Engineer: The target is a DUF3806 domain-containing protein from Planctomycetota. Its site mixes greasy side chains, loop backbone and charged groups, so a binder has to displace water without leaving polar atoms unpartnered.

The target sequence is: MDQKLKDLVRRKQKQSEGGPKIDWDERRDTYLKAVHDLYSRIEEVLAEPIEDHTVHRRRSSKDLTEDFIGTYAVDDLILWFGDEQVRFSPRGRNILGAEGRVDVIGERGVAHLIFDGATWRVIQSRQPTLRTAPLDEGVIADMFNSVMRD

The starting 72-residue minibinder is: NSDDDIIFIIRKALRKIAKEKGIKLSDKSFKKLVKKLKKEVKEKLNLELIEDAQEELDEMVTEVLEEWVKNN

Structure prediction before any mutation:
Amino acid sequence: MDQKLKDLVRRKQKQSEGGPKIDWDERRDTYLKAVHDLYSRIEEVLAEPIEDHTVHRRRSSKDLTEDFIGTYAVDDLILWFGDEQVRFSPRGRNILGAEGRVDVIGERGVAHLIFDGATWRVIQSRQPTLRTAPLDEGVIADMFNSVMRD
Amino acid sequence: NSDDDIIFIIRKALRKIAKEKGIKLSDKSFKKLVKKLKKEVKEKLNLELIEDAQEELDEMVTEVLEEWVKNN
């Protein structure tokens, strides 16, 4: 069947289904790129200890399932500072008030990272108003300290 | 865009539950309730995964609709 005819048929099928105007595949792909960029930033900040093996890192694939998006693969980033693990765990794209979330899980606590559509930020407090900070090196260090053992 | 997502899920839940309860809303009333629910969602459910928040959202919508019926 001619490609122009195939394209017409697909277009008319989509129109008859009456789906929302939101491009969920684009939203998923943007979130996955943002997660990848987040991990690149963390690995850049930690480049020296990773290179000299004082920090170890691994990626571990998992599936997320979200309404409208469906099921997709994403990686956890796992770091070892000696024998102490810190895990970056993506929670999903469809976050109320943000465009994605990753949790940073340590032995003492959890930090929450949100994507605002352009940058990743750490939540510093939710009350009385939402306060966030950009992920500069000092903020990243404070984040790790907040979730790790004393 | 994040406000658009909040409004989207609120409208969906409001239409669903109003239909289930047989409540008919004018366009003006619908918009008013959406604005009210947006404020409540941002106060109580902000930064939660939408799937995790759905049950509490449905309860909030139900309460708002029940109050609206009492006053109208």

Analyst: All structures and outcomes here are predictions, with no measured affinities behind them. The starting design has no reliably modelled placement on the target.

Engineer: How does L49P, in a binder loop, alter recognition of the target?

Analyst: Predicted recognition improves, making this the current lead. P49 rests against target R91 and I95. Proline restricts the backbone and may preshape the loop, though there is no dependable earlier pose for comparison.

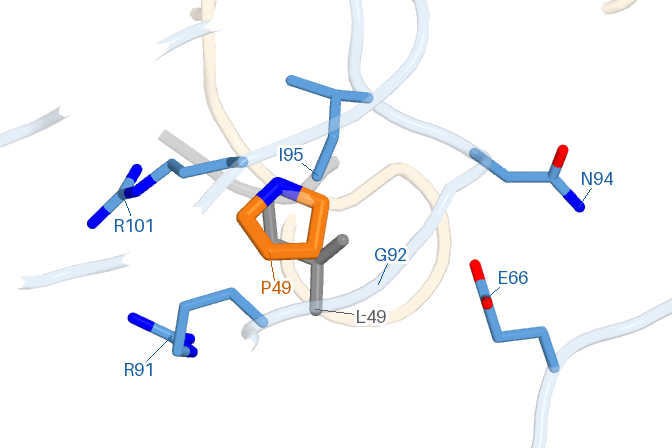
L49P, with the old side chain gray, the new one orange, and target residues including R91 and I95 blue. Here and below, any dashes link polar atoms that lie close in one sampled model; the text goes by what most predictions agree on, which may be fewer bonds.

Engineer: How would N46V with L47Y, in the same loop, change engagement?

Analyst: They strengthen modelled engagement, and both are kept. Position 46 retains its backbone hydrogen bond to target R126. Y47 preserves leucine's backbone bonds to target L96 and R101 and its packing against I114, I123 and L130, while adding G97, A98 and T132. Binder I50 gains target I95, although binder D5 loses its salt bridges and F8 leaves target F68. The broader ring may help, but this pair cannot apportion credit.

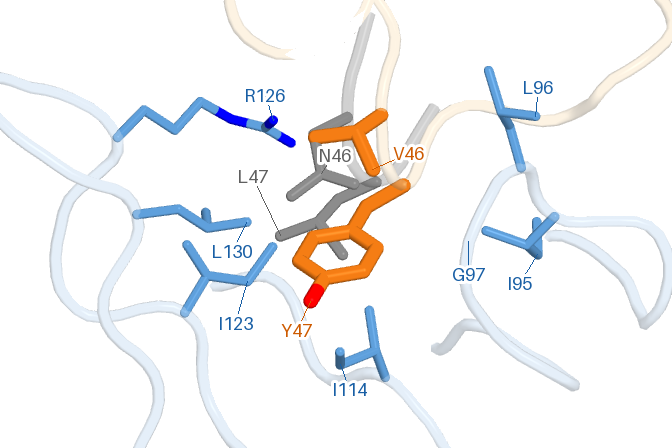
N46V and L47Y beside target G97, I114, I123 and R126.

Engineer: What do you predict for complex formation with the loop substitutions Y47F and E48D?

Analyst: It is predicted to be disfavoured, so the lead stands. The backbone bonds survive, but F47 loses target T132, and the shorter D48 keeps the salt bridge to target R101 while losing that to R126. Either substitution could be responsible.

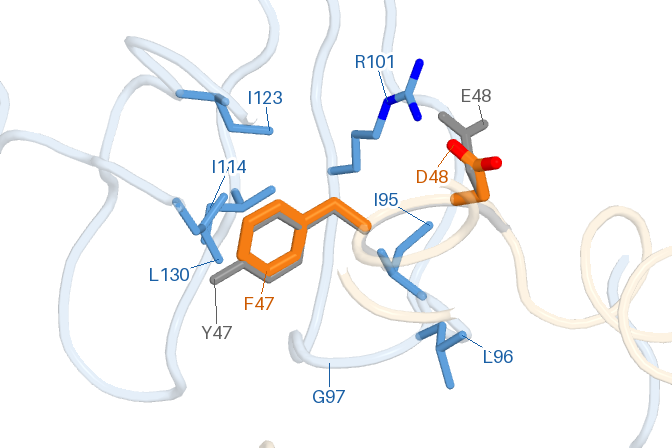
Y47F and E48D near target L96, R101 and I114.

Engineer: How does I50L, in helix 3, fare against the current lead?

Analyst: About equally in the predictions, so it is not adopted. Leucine keeps the backbone bond and packing with target N94 but gives up I95 and L96. Elsewhere, binder D5 bridges to target R27 and R93, and binder L45 meets target L96, perhaps compensating.

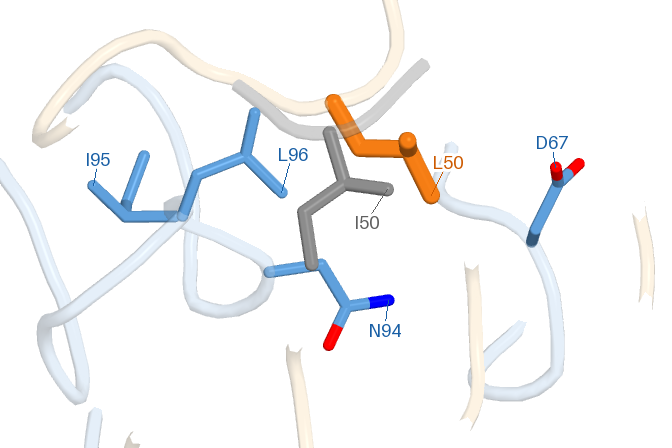
I50L with target N94, I95 and L96.

Engineer: Does E43I, in helix 2, alter recognition?

Analyst: Predicted recognition is essentially unchanged, and E43 stays. Glutamate only grazes target Q127, and isoleucine merely brushes R126 and Q127, probably burying too little surface to matter.

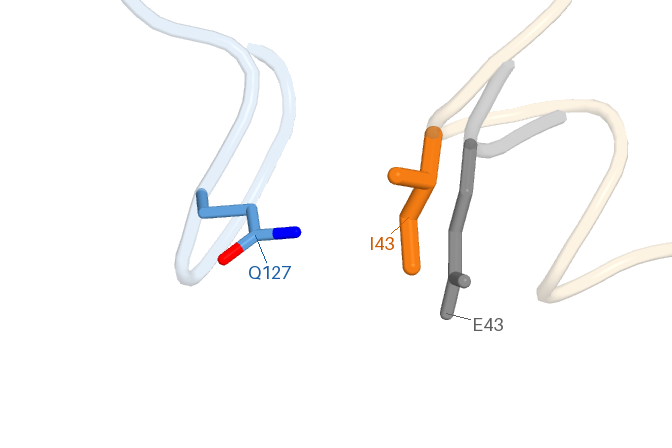
E43I beside target Q127.

Engineer: How would reversing the loop substitution, Y47L, change engagement?

Analyst: It weakens predicted engagement, so Y47 stays. Leucine holds the backbone bonds and picks up target R126, but loses G97, A98 and T132. Binder I9 and I50 also lose contacts, while D5 and K12 gain some. This variant isolates position 47 and suggests that tyrosine's wider coverage is useful.

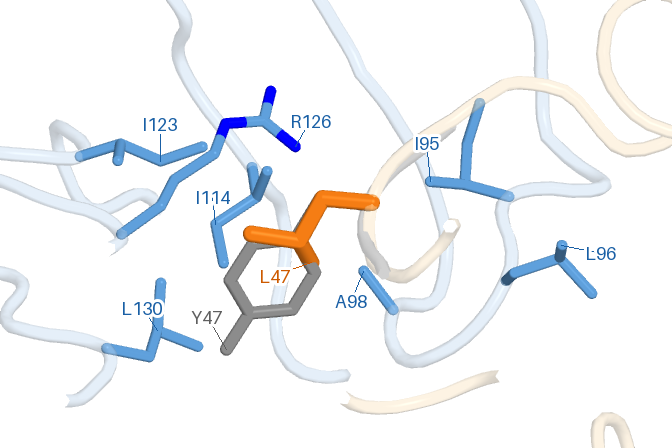
Y47L among target A98, I114, I123 and L130.

Engineer: What is expected of complex formation with V46L next door?

Analyst: It is predicted to be favoured, and L46 joins the lead. Its backbone bond to target R126 is the same as valine's, while binder D5 regains salt bridges to target R27 and R93. The local contacts do not explain the gain; the binder may sit differently overall.

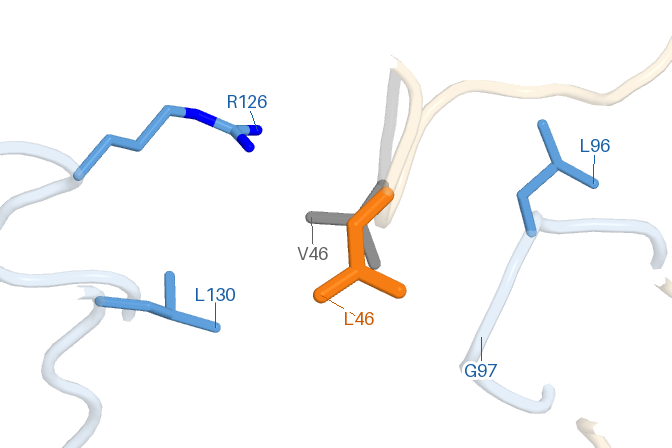
V46L near target L96, R126 and L130.

Engineer: And how does L46H fare?

Analyst: Far worse in the predictions, so leucine remains. Histidine keeps the bond to target R126 and adds packing on L130, while binder Y47 reaches target T132. Those gains leave the drop unexplained, although a polar ring may be costly against a greasy surface.

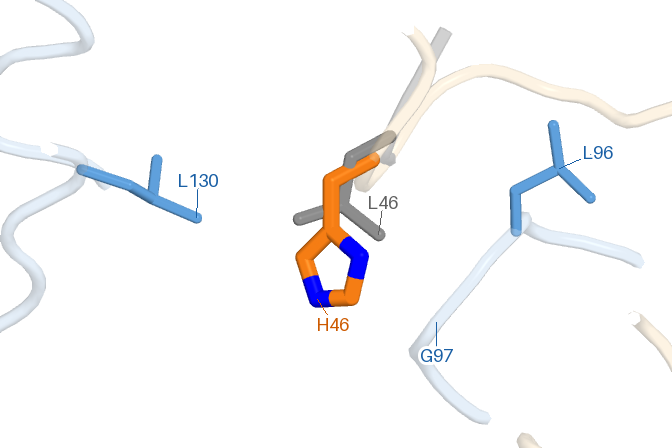
L46H near target L96, G97 and L130.

Engineer: How do I50L and E66D, both in binder helix 3, alter recognition?

Analyst: Predicted recognition improves, and both carry forward. L50 keeps its contacts with target N94, but positions 50 and 9 of the binder lose target L96. Binder residue 66 has no lasting contact in either form. I50L alone makes little difference in the earlier lead, so the surrounding sequence may matter, but the contacts offer no explanation.

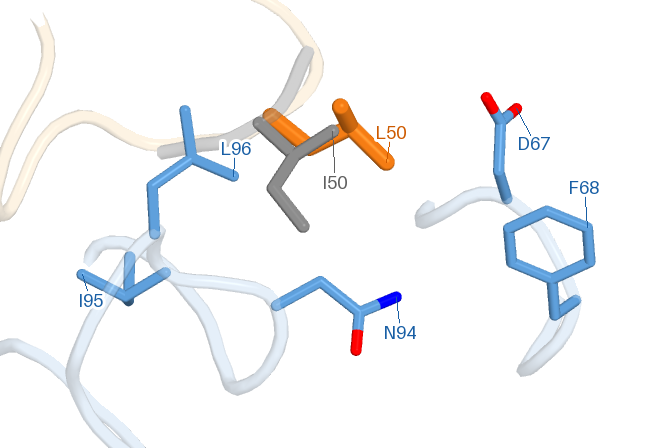
I50L alongside target F68, N94 and L96.

Engineer: Would D27N, in binder helix 2, change engagement?

Analyst: It leaves modelled engagement about the same and is set aside. Neither side chain holds a contact with the target, which may be why removing the charge matters little.

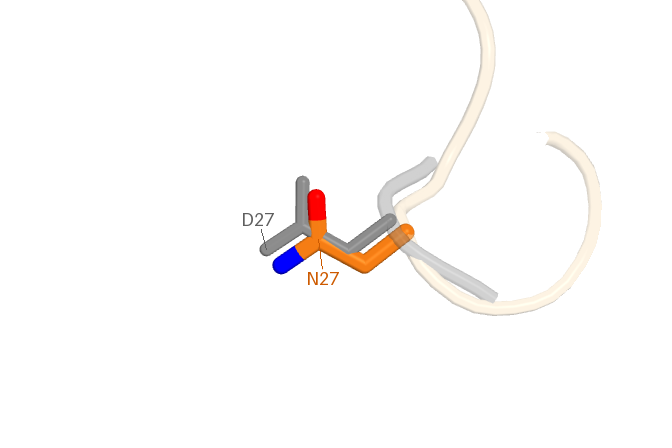
D27N, with no target residue close enough to draw.

Engineer: What happens to complex formation with K12I in helix 1 and E48Y in the loop?

Analyst: It is predicted to be about unaffected, and neither is kept. I12 settles against target F68, which lysine only skims. Y48 retains the backbone bond to target L96 but trades the R101 salt bridge for packing on R126. These changes may offset each other, or each may matter little.

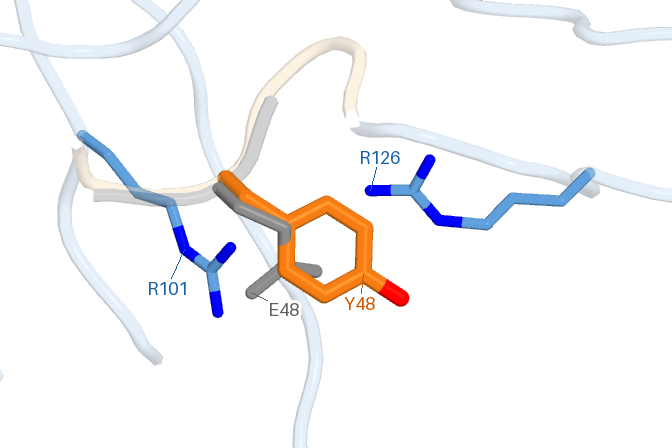
E48Y with target R101 and R126.

Engineer: How does L50I, restoring isoleucine in helix 3, alter recognition?

Analyst: Predicted recognition worsens, so L50 stays. Isoleucine keeps target N94 and adds I95 and L96, yet binder F8 loses target F68 and binder L45 loses target L96. In this background, a side chain branched near the backbone may gain local packing at the expense of fit elsewhere.

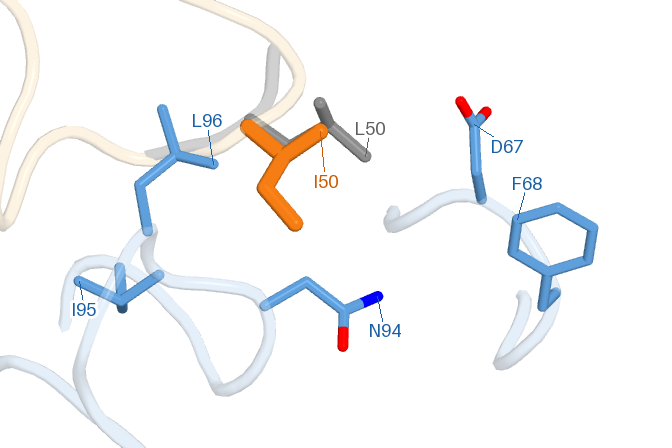
L50I beside target F68, N94, I95 and L96.

Engineer: How would D5S in helix 1, together with L46A in the loop, change engagement?

Analyst: They greatly weaken predicted engagement and are dropped. Serine offers a hydrogen bond to target R27 in place of aspartate's salt bridges to R27 and R93. A46 keeps the backbone bond to target R126. Lost charge pairing is a plausible cause, but position 46 is sensitive too, so the effects cannot be separated.

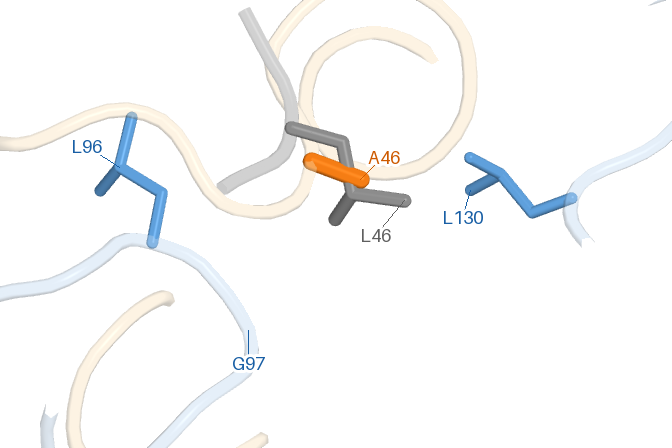
L46A near target L96, G97 and L130.

Engineer: What is the prediction for Q54K, in helix 3?

Analyst: Complex formation is predicted to be favoured, and K54 enters the lead. Glutamine has no stable partner on the target, whereas lysine forms a salt bridge with target D67. Its reach and positive charge probably account for the gain.

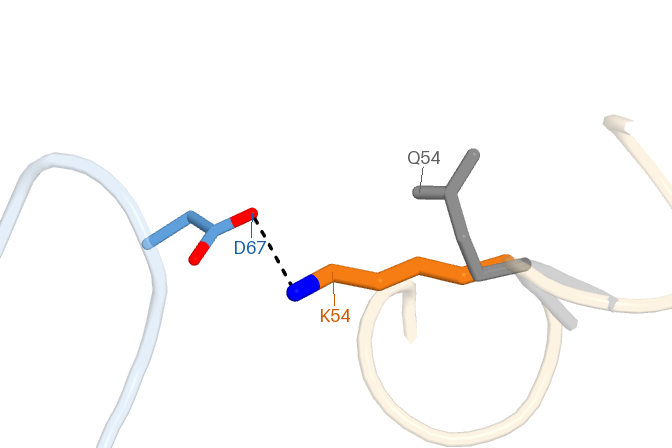
Q54K beside target D67.

Engineer: How does the loop variant E48A compare with the current lead?

Analyst: It is predicted to fare about equally, so the lead is unchanged. Alanine gives up the salt bridge to target R101 and retains the backbone bond to L96. That bridge appears dispensable, perhaps because pairing the charges scarcely repays removing their water.

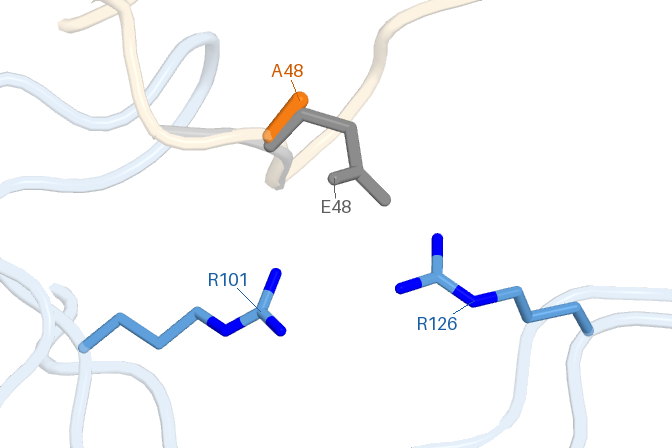
E48A with target R101 and R126.

Engineer: How do I6M in helix 1 and E48R in the loop alter recognition?

Analyst: Modelled recognition improves, and both are kept. M6 lies against target L96, as isoleucine does. R48 keeps its backbone bond to that residue but loses the bridge to target R101. Meanwhile, binder S2 gains packing on target A98 and a backbone bond to E99, and binder V41 reaches target L96. Better seating may outweigh placing arginine near other arginines, though neither substitution is isolated.

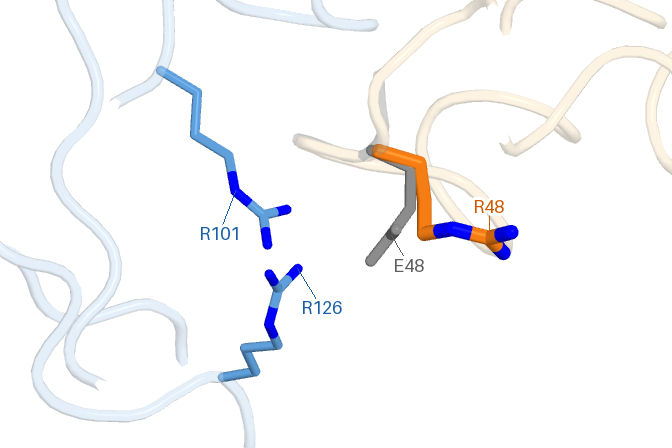
E48R with target R101 and R126.

Engineer: Would F8Y, in helix 1, change engagement?

Analyst: Predicted engagement is about the same, and F8 stays. Either ring nestles against target I22, W24 and F68, so the hydroxyl seems to add little at this hydrophobic patch.

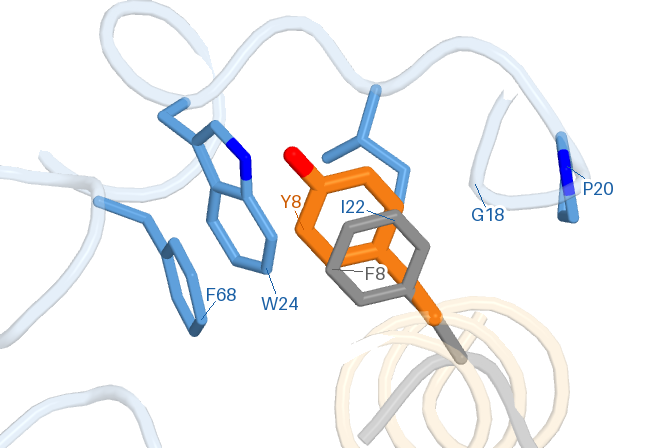
F8Y among target I22, W24 and F68.

Engineer: What does L50F, in helix 3, do to complex formation?

Analyst: It is predicted to leave it roughly unaffected, so L50 remains. Phenylalanine preserves the backbone bond and packing with target N94 and also reaches F68. There seems to be room for a ring, without a clear reward.

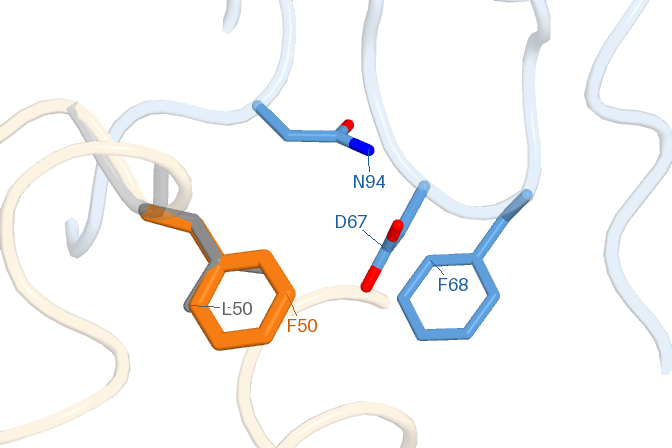
L50F near target D67, F68 and N94.

Engineer: How does the loop pair L45P and Y47H fare?

Analyst: Far worse in the predictions, and neither is kept. P45 loses leucine's contact with target L96, although binder L46 now touches it. H47 keeps the backbone bonds but loses target A98 and R126, and binder E51 leaves target E66. Proline may distort the loop here, and the smaller, more polar histidine may cover the patch poorly; either could dominate.

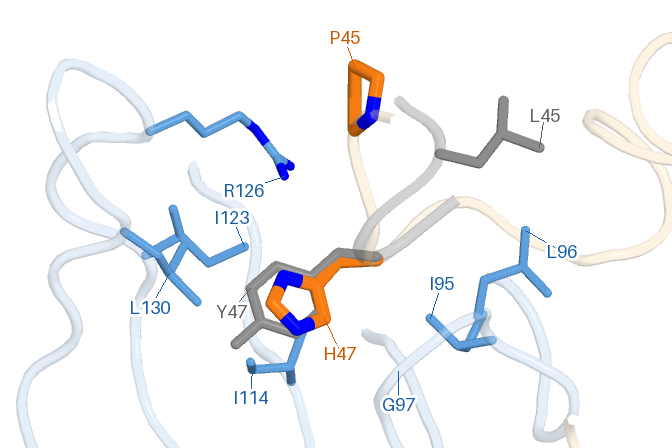
L45P and Y47H with target L96, I114, I123 and R126.

Engineer: Which design comes out best overall?

Analyst: The one carrying I6M, N46L, L47Y, E48R, L49P, I50L, Q54K and E66D. It is predicted to do far better than the start, with a confidently modelled interface.

Its sequence is: NSDDDMIFIIRKALRKIAKEKGIKLSDKSFKKLVKKLKKEVKEKLLYRPLEDAKEELDEMVTEVLDEWVKNN

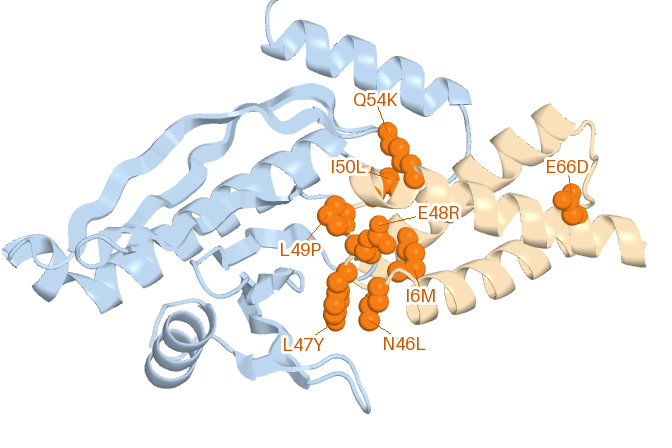
The whole final complex, with the target pale blue, the binder pale orange, and side chains that differ from the start as orange spheres.

Engineer: What does this target want from a binder?

Analyst: The predictions favour a binder segment that pairs backbone to backbone with the target, through positions 47 and 48 to target L96 and position 50 to target N94. Within it, they favour tyrosine at 47, spanning target G97, A98, I114, I123 and L130, and proline at 49. Leucine suits 46 and, in the later leads, 50, where phenylalanine is also tolerated. Position 48 accepts varied side chains.

Around that segment, hydrophobic binder residues 6, 41 and 45 gather on target L96, and an aromatic ring at 8 meets target I22, W24 and F68. Complementary charges complete the modelled interface: binder D5 with target R27 and R93, binder D52 with target R91, binder K12 with target E17, and binder K54 with target D67.

The predictions argue against histidine at 46, leucine at 47, and the pairs Y47F with E48D, D5S with L46A, and L45P with Y47H. They also favour judging a substitution across the whole interface, since added local contacts can accompany a worse outcome.